Student: A phenylalanine at the end of a helix offers an aromatic ring at this site on the bleomycin resistance protein from Alphaproteobacteria. How does an 80-residue minibinder meet it?

Target: MDTDLGTVPIGGFARMVPELIVTDLGASQAFWCDILGFNVAYQRPSERFVYLEHAGAQMMLRQRDGKWETGSMDLPLGRGVMFQIEVSDLEAVLKRINVFGCRIHSGPHEVWRQIGDHEGGQREVFLQDPDGYLVMMNQSLGQRPLPDPAWVSAAGRDGQRHDEKR

Starting binder: SEEERIQREFYKVNMKIYYFMMQLIKEYKKKGEKASEEEIEEIIEEFREEFDEAGKPFDEEDVEEQLERMKELLKEELLN

This is the structural model for those sequences.
Amino acid sequence: MDTDLGTVPIGGFARMVPELIVTDLGASQAFWCDILGFNVAYQRPSERFVYLEHAGAQMMLRQRDGKWETGSMDLPLGRGVMFQIEVSDLEAVLKRINVFGCRIHSGPHEVWRQIGDHEGGQREVFLQDPDGYLVMMNQSLGQRPLPDPAWVSAAGRDGQRHDEKR
Amino acid sequence: SEEERIQREFYKVNMKIYYFMMQLIKEYKKKGEKASEEEIEEIIEEFREEFDEAGKPFDEEDVEEQLERMKELLKEELLN
Repeated sequence: MDTDLGTVPIGGFARMVPELIVTDLGASQAFWCDILGFNVAYQRPSERFVYLEHAGAQMMLRQRDGKWETGSMDLPLGRGVMFQIEVSDLEAVLKRINVFGCRIHSGPHEVWRQIGDHEGGQREVFLQDPDGYLVMMNQSLGQRPLPDPAWVSAAGRDGQRHDEKR
Repeated sequence: SEEERIQREFYKVNMKIYYFMMQLIKEYKKKGEKASEEEIEEIIEEFREEFDEAGKPFDEEDVEEQLERMKELLKEELLN
């Protein structure tokens, strides 16, 4: 029996929405929903399919049934793809990672990069879901001034320092 | 490698159990119900059986660590 359960995404469907083939829909929902914070907008239980949304991001999960397979489906899945997802509260995600015992692929990292006349920062953590799909969750840290070049004239006499973090 | 396959399977089983646990917590809260320590221990034993039923040689300490985290969450959310 195939019935749609739910509603359309808030603000309508996005113009690009990835569908991830997964090996166990429940395991994937724990990762994407309970840890990362996505909500089910609608679902088709008989197809083992869910449509997810979170703060403007939209995606789909389908338990493997032969659709969309363009080659062998050996684990890890999603090779060569990374999903970047901005959130407003990365600490909440990190707490849920610890509660559920989810493993971090790398990070968290704080990264500052020059953007024009200032530096923009973000804190990021890289995760893999149970099938290996790579996700970077990030939170903006705002902007800060570039390091003060005036120390260069003093450095000719006594040295220099920077307070950068990568 | 066989170790990488076992670790990935452990991760998948662990996440599947967390999915069931979160659904269970939602049902208790929807009905306004709480659970006793004994009921929580019974739920944890069901989760232990899920790890056992996977038929893989999971590291026993990893399993027990996850079951303890699940028990603490259940107590926090549902204990009378």

Tutor: That is target F100, approached by the binder's first helix through N14, M15, Y18 and M22. Every structure and binding effect here is computed, not measured. Mutations are always in the binder, and each variant is compared with the reference, the best design so far.

Student: Quick check on M15Q: predicted gain, loss or wash?

Tutor: A large loss. Methionine nestles among target A27, A30, I35, F100 and P130, whereas the glutamine variant cannot be placed reliably. In these surroundings, a polar amide may be a poor substitute on that greasy patch.

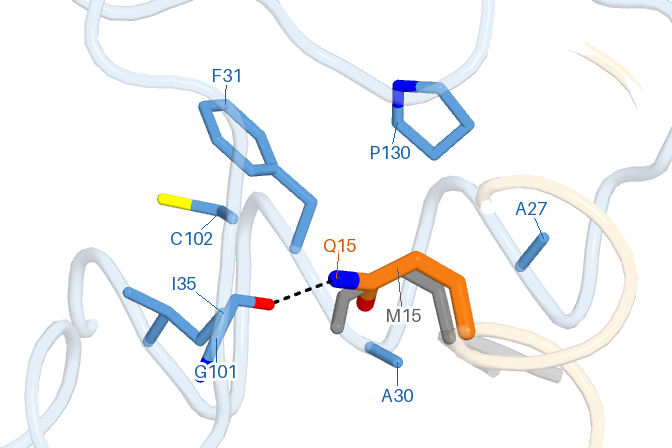
M15Q near target A27, A30, I35 and P130, with the old side chain gray, the new one orange and target residues blue. Here and below, any dashes link polar atoms that lie close in one sampled model; the text goes by what most predictions agree on, which may be fewer bonds.

Student: Is Q7M/M15L/K16Q an upgrade or a downgrade?

Tutor: A steep predicted downgrade. L15 keeps target A27, A30 and P130 but loses I35 and F100. Q16 trades a salt bridge to target D24 for a hydrogen bond, and position 7 stops grazing target R103. Shorter reach and lost charge could both matter.

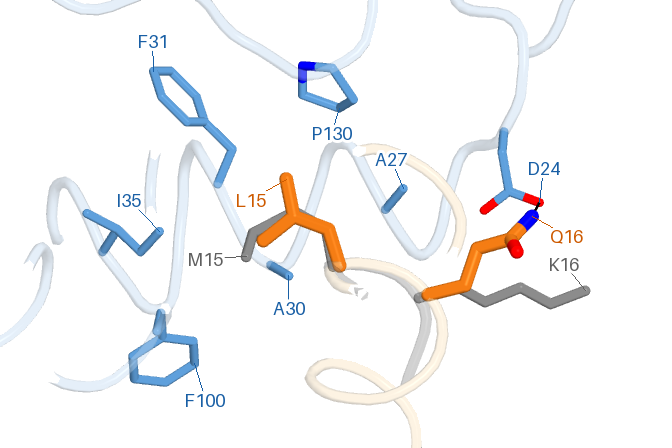
M15L and K16Q with target D24, A27, A30, I35, F100 and P130.

Student: True or false: K16R is predicted to favor binding.

Tutor: True, and it becomes the reference. Arginine keeps the salt bridge to target D24, and its broad guanidinium group may suit the carboxylate better. Binder R8 also gains a hydrogen bond to target Q128, though it now sits near the like-charged R103.

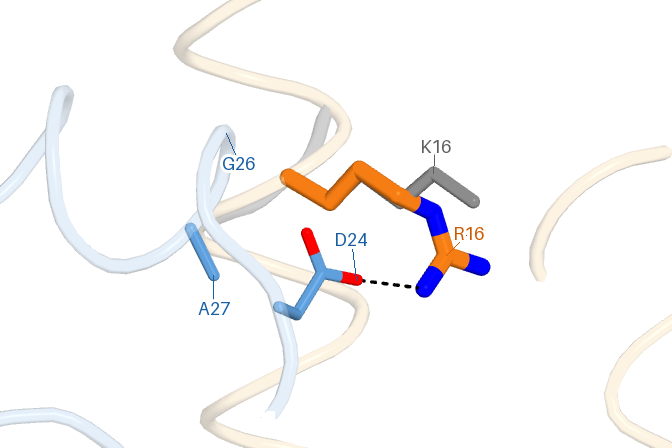
K16R beside target D24, G26 and A27.

Student: Is predicted binding gained or reduced with R8Q/M15T/M22F?

Tutor: Greatly reduced, with no trustworthy binding arrangement. Previously R8 met target P76 and Q128, M15 filled the greasy patch, and M22 lay against target D34 and F100. Short, polar threonine may fit poorly, but the mutations cannot be separated.

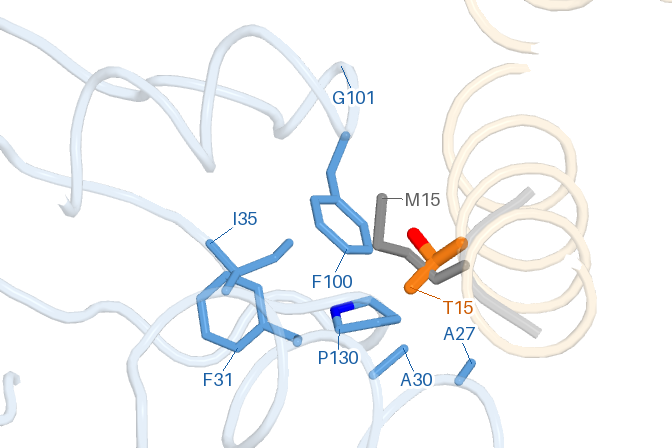
M15T near target A27, A30, I35, F100 and P130.

Student: What does R8H/R16F/Y18F do to the modelled strength of the complex?

Tutor: Weakens it sharply. H8 exchanges its partners for target L75, and F16 cannot form the D24 salt bridge. F18 still touches target F100 but lacks the hydroxyl that bonded to V99's backbone. Binder R69 also releases target N98, so the polar losses may add up.

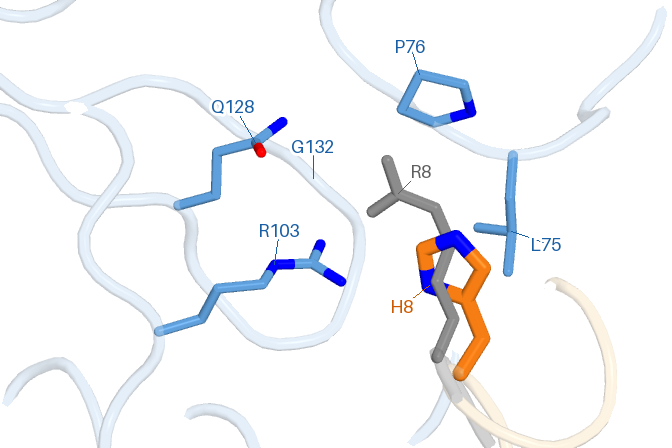
R8H with target L75, P76, R103 and Q128.

Student: What is the predicted binding consequence of R8Y/K12R/R16H?

Tutor: Negligible, so the reference stays. Y8 gives up the Q128 hydrogen bond but leaves the like charge behind and rests against target L75, P76 and G132. H16 hydrogen-bonds to target D24, while R12 drops T23 and P130 and takes over the salt bridge. That handover may compensate.

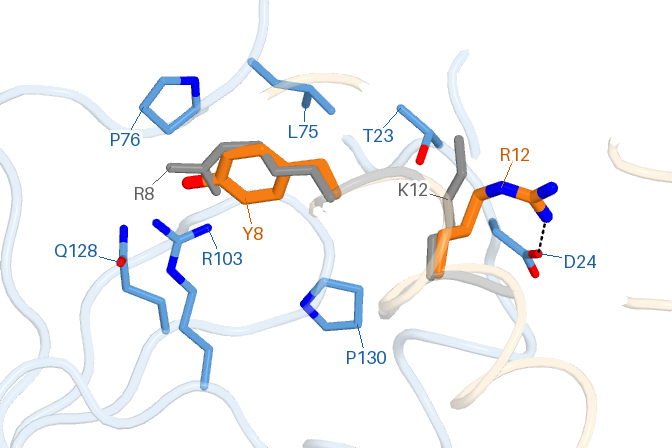
R8Y and K12R with target T23, D24, L75 and P76.

Student: R8K/M15V/Y19L: gain, loss or wash?

Tutor: A heavy predicted loss, and the binder sits differently. K8 now pairs with target D34, and position 19 moves from target G26 and Q29 to C102, D129 and P130. V15 retains only A27 and A30, perhaps too little to anchor the helix.

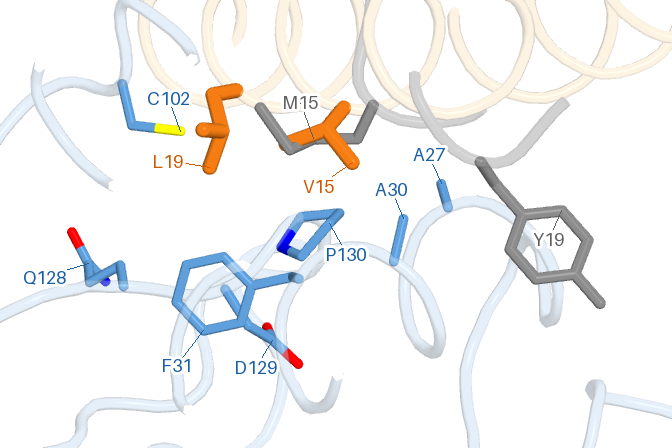
M15V and Y19L with target A27, A30, C102, D129 and P130.

Student: Upgrade or downgrade for R16Y/Y19H/K30R?

Tutor: A predicted downgrade. Y16 hydrogen-bonds to target D24 and touches G26 and A27, while H19 shifts from G26 and Q29 to A30 and D34. Binder position 30 stays off the interface. The new contacts apparently fail to repay the lost salt bridge and R8's lost bond to target Q128.

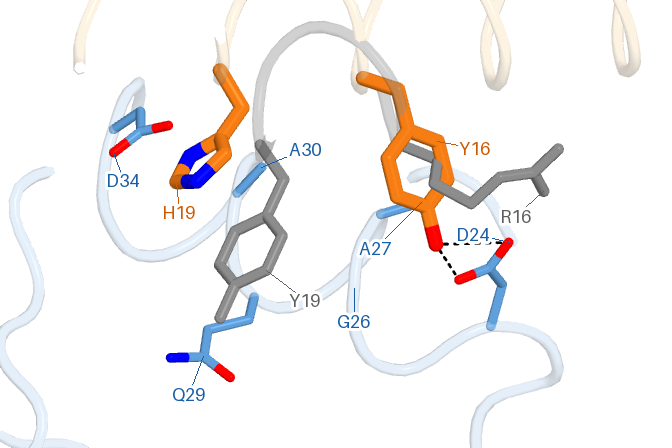
R16Y and Y19H with target D24, G26, A27, A30 and D34.

Student: True or false: M15L/Q66V/R69I should favor binding.

Tutor: False; it is predicted to disfavor binding strongly, and no dependable placement emerges. Besides replacing M15, it puts hydrocarbon side chains on the third helix, where Q66 skimmed target F100 and R69 bonded to N98's backbone. Isoleucine's side chain cannot make that bond.

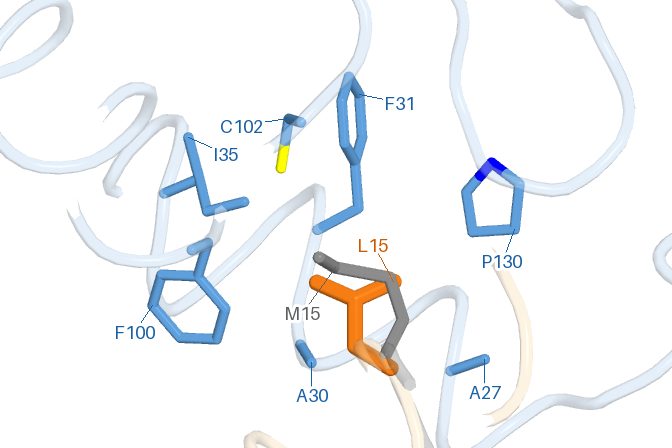
M15L near target A27, A30, I35, F100 and P130.

Student: Does M15A/Y18D/R69Q gain or reduce binding?

Tutor: It is predicted to reduce it severely, leaving the binder's position uncertain. The old residues engaged the greasy patch and the backbone of target V99 and N98. Alanine probably leaves a gap, and aspartate would put a charge beside F100's ring.

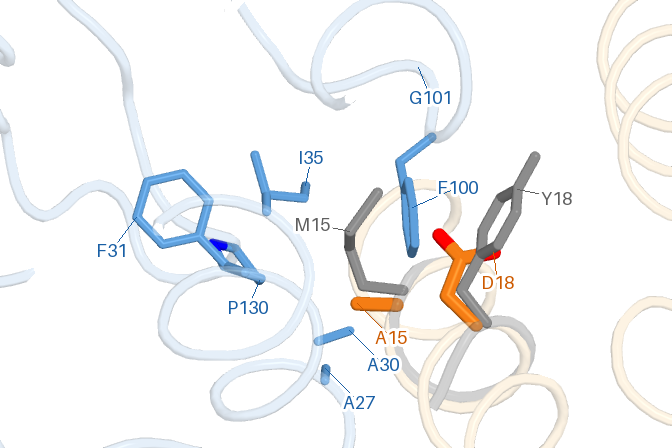
M15A and Y18D, laid onto the earlier design's pose, near target A27, A30, I35 and F100.

Student: What does I44V do to the complex's strength?

Tutor: Nothing notable in the prediction, and it is not kept. This second-helix position has no lasting contact with the target before or after, and trimming a methyl group seems tolerated.

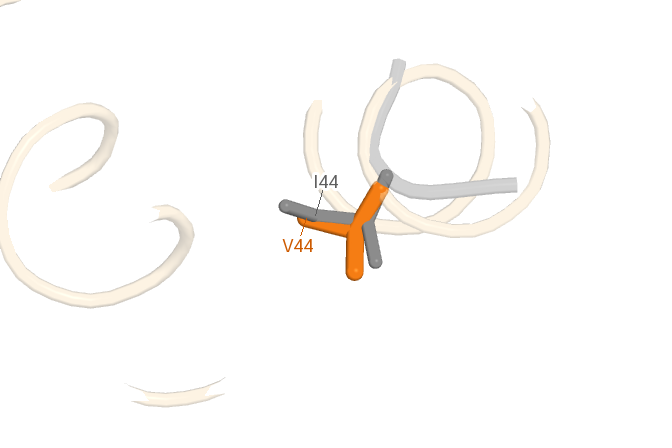
I44V, with no target residue close enough to be drawn.

Student: A verdict on the expected effect of Y11V/M15K/Y19G?

Tutor: Decline, and a large one, with no credible docked structure. Y11 lay along target C102, R103 and Q128 through P130, making backbone hydrogen bonds, while Y19 covered G26 and Q29. Both rings go, glycine may loosen the helix, and lysine brings charge to the greasy patch.

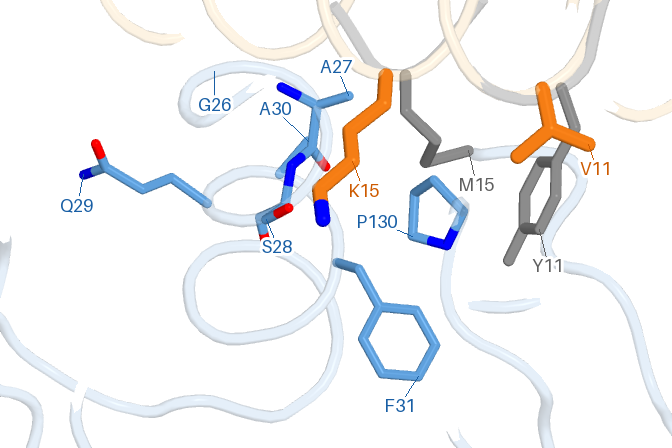
Y11V and M15K, laid onto the earlier design's pose, near target A27, A30, F31 and P130.

Student: Gain, loss or wash with Y19M/Q66E/R69K?

Tutor: A major predicted loss. M19 keeps target G26 but not Q29, E66 only brushes V99 and F100, and K69 loses the bond to N98's backbone. Binder K12 also slips off target D24. Contact seems to thin in several places at once.

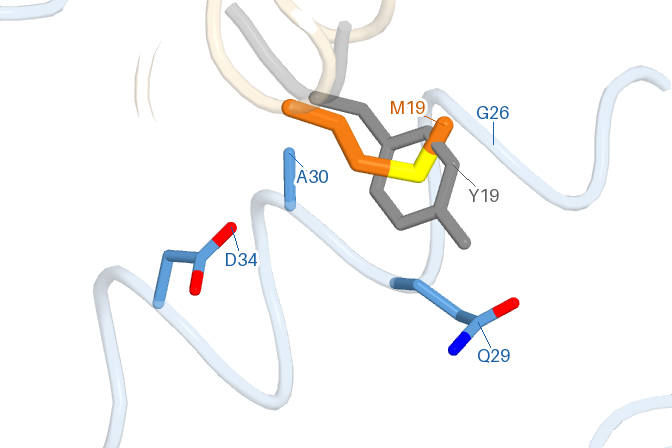
Y19M with target G26, Q29, A30 and D34.

Student: Is R8K/N14A/Y18F an upgrade or a downgrade?

Tutor: A big downgrade in the prediction. K8 and A14 disengage, giving up hydrogen bonds to target Q128 and F100's backbone, and F18 loses the one to V99. Binder Y11 and M15 shed contacts too, suggesting those bonds help seat the helix.

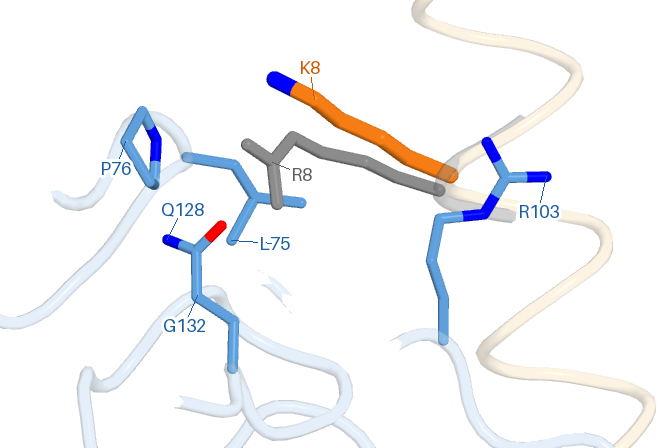
R8K near target L75, P76, R103 and Q128.

Student: True or false: M15Q/Y18V/L73Y is expected to favor binding.

Tutor: True, and this is the new reference. Q15 leaves target A30 and F100, keeps A27, I35 and P130, adds F31, and hydrogen-bonds to G101's backbone. V18 gives up the V99 bond but contacts A30 and F100. Where L73 grazed V99, Y73 lies against both V99 and F100. Binder M21 reaches F100 too, and N14 bonds to G101, though R8 and Y11 lose hydrogen bonds.

M15Q alone fares badly in the starting design, so context matters. Perhaps the smaller V18 lets the helix resettle, satisfying glutamine's amide while other residues cover F100. No single mutation can take the credit.

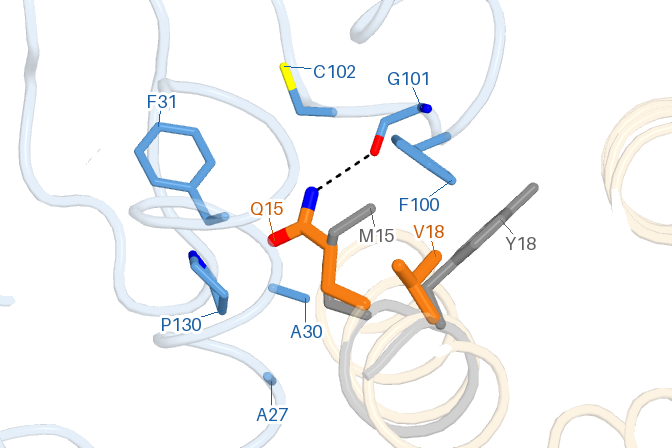
M15Q and Y18V with target A27, A30, F31, F100, G101 and P130.

Student: With N14E/M21V/E37D, is binding gained or reduced?

Tutor: Much reduced in the prediction, which finds no convincing fit. N14 bonded to the backbone of target F100 and G101, and M21 touched F100; position 37 had no partner. Glutamate cannot donate hydrogen bonds as asparagine does, and valine may fall short of the ring.

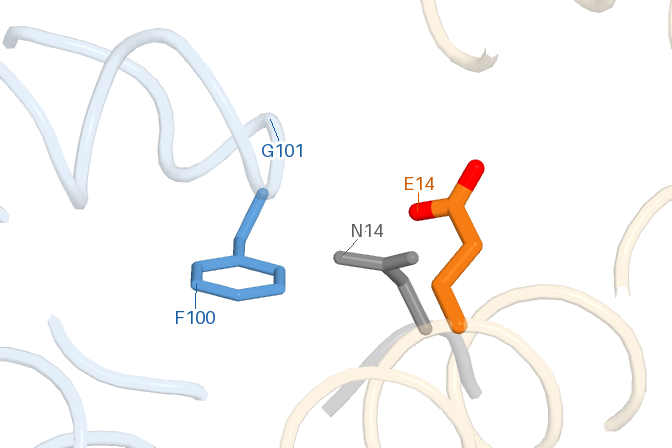
N14E near target F100 and G101.

Student: What does E41K do to the predicted strength of the complex?

Tutor: Weakens it. Neither residue engages the target from the second helix, yet binder R8 loses target P76, N14 loses its G101 bond, and Y11 shifts from G101 toward Q128, D129 and P130. The contacts don't explain how this charge reversal acts.

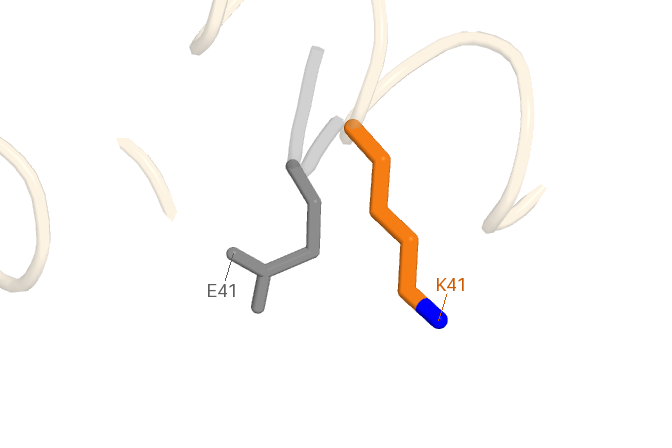
E41K, with no target residue near enough to be drawn.

Student: And a verdict on E4D/Y11W/Y19F?

Tutor: Improvement, as predicted binding goes, so it becomes the reference. D4 forms a salt bridge with target R103, which E4 only skimmed. W11 keeps target G101, C102 and R103 under a larger ring, and F19 keeps G26 and Q29 without a hydroxyl. These may outweigh N14 losing its G101 bond and Q15 losing F31 and I35, though their separate shares are unknown.

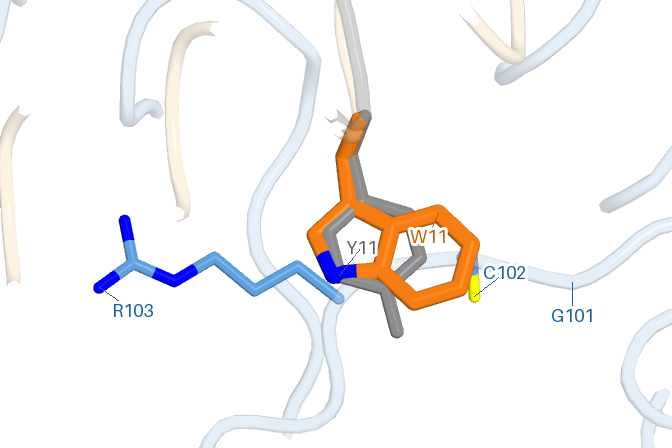
Y11W against target G101, C102 and R103.

Student: Which design is best overall?

Tutor: That last one, E4D/Y11W/M15Q/K16R/Y18V/Y19F/L73Y relative to the start. It is predicted to bind far better, with a confidently modelled interface.

Final binder: SEEDRIQREFWKVNQRIVFFMMQLIKEYKKKGEKASEEEIEEIIEEFREEFDEAGKPFDEEDVEEQLERMKEYLKEELLN

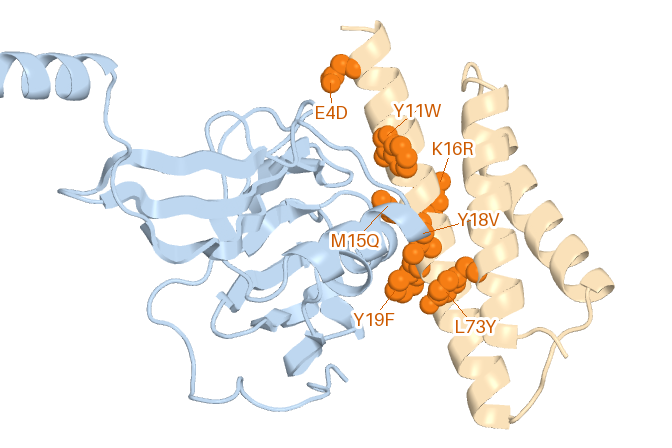
The whole final complex, with the target pale blue, the binder pale orange and side chains that differ from the start as orange spheres.

Student: So what does this target want from a binder?

Tutor: The predictions favor surrounding target F100 with nonpolar side chains, here binder V18, M21, M22 and Y73, while N14 and Q66 hydrogen-bond to its backbone. Binder position 15 suits a long, unbranched, uncharged residue against target A27 and P130: methionine, or glutamine when its neighbors allow a bond to G101.

They also favor aromatic rings at binder 11, along target G101 to R103, and at binder 19, over G26 and Q29. Charges should be complementary, with arginine at 16 facing target D24 and aspartate at 4 facing R103.

They discourage short, branched or charged residues at 15, replacing N14, removing those rings, and leaving D24 without a positive partner, although that evidence comes mostly from combined mutations. Even away from the interface, a charge reversal such as E41K can cost predicted binding.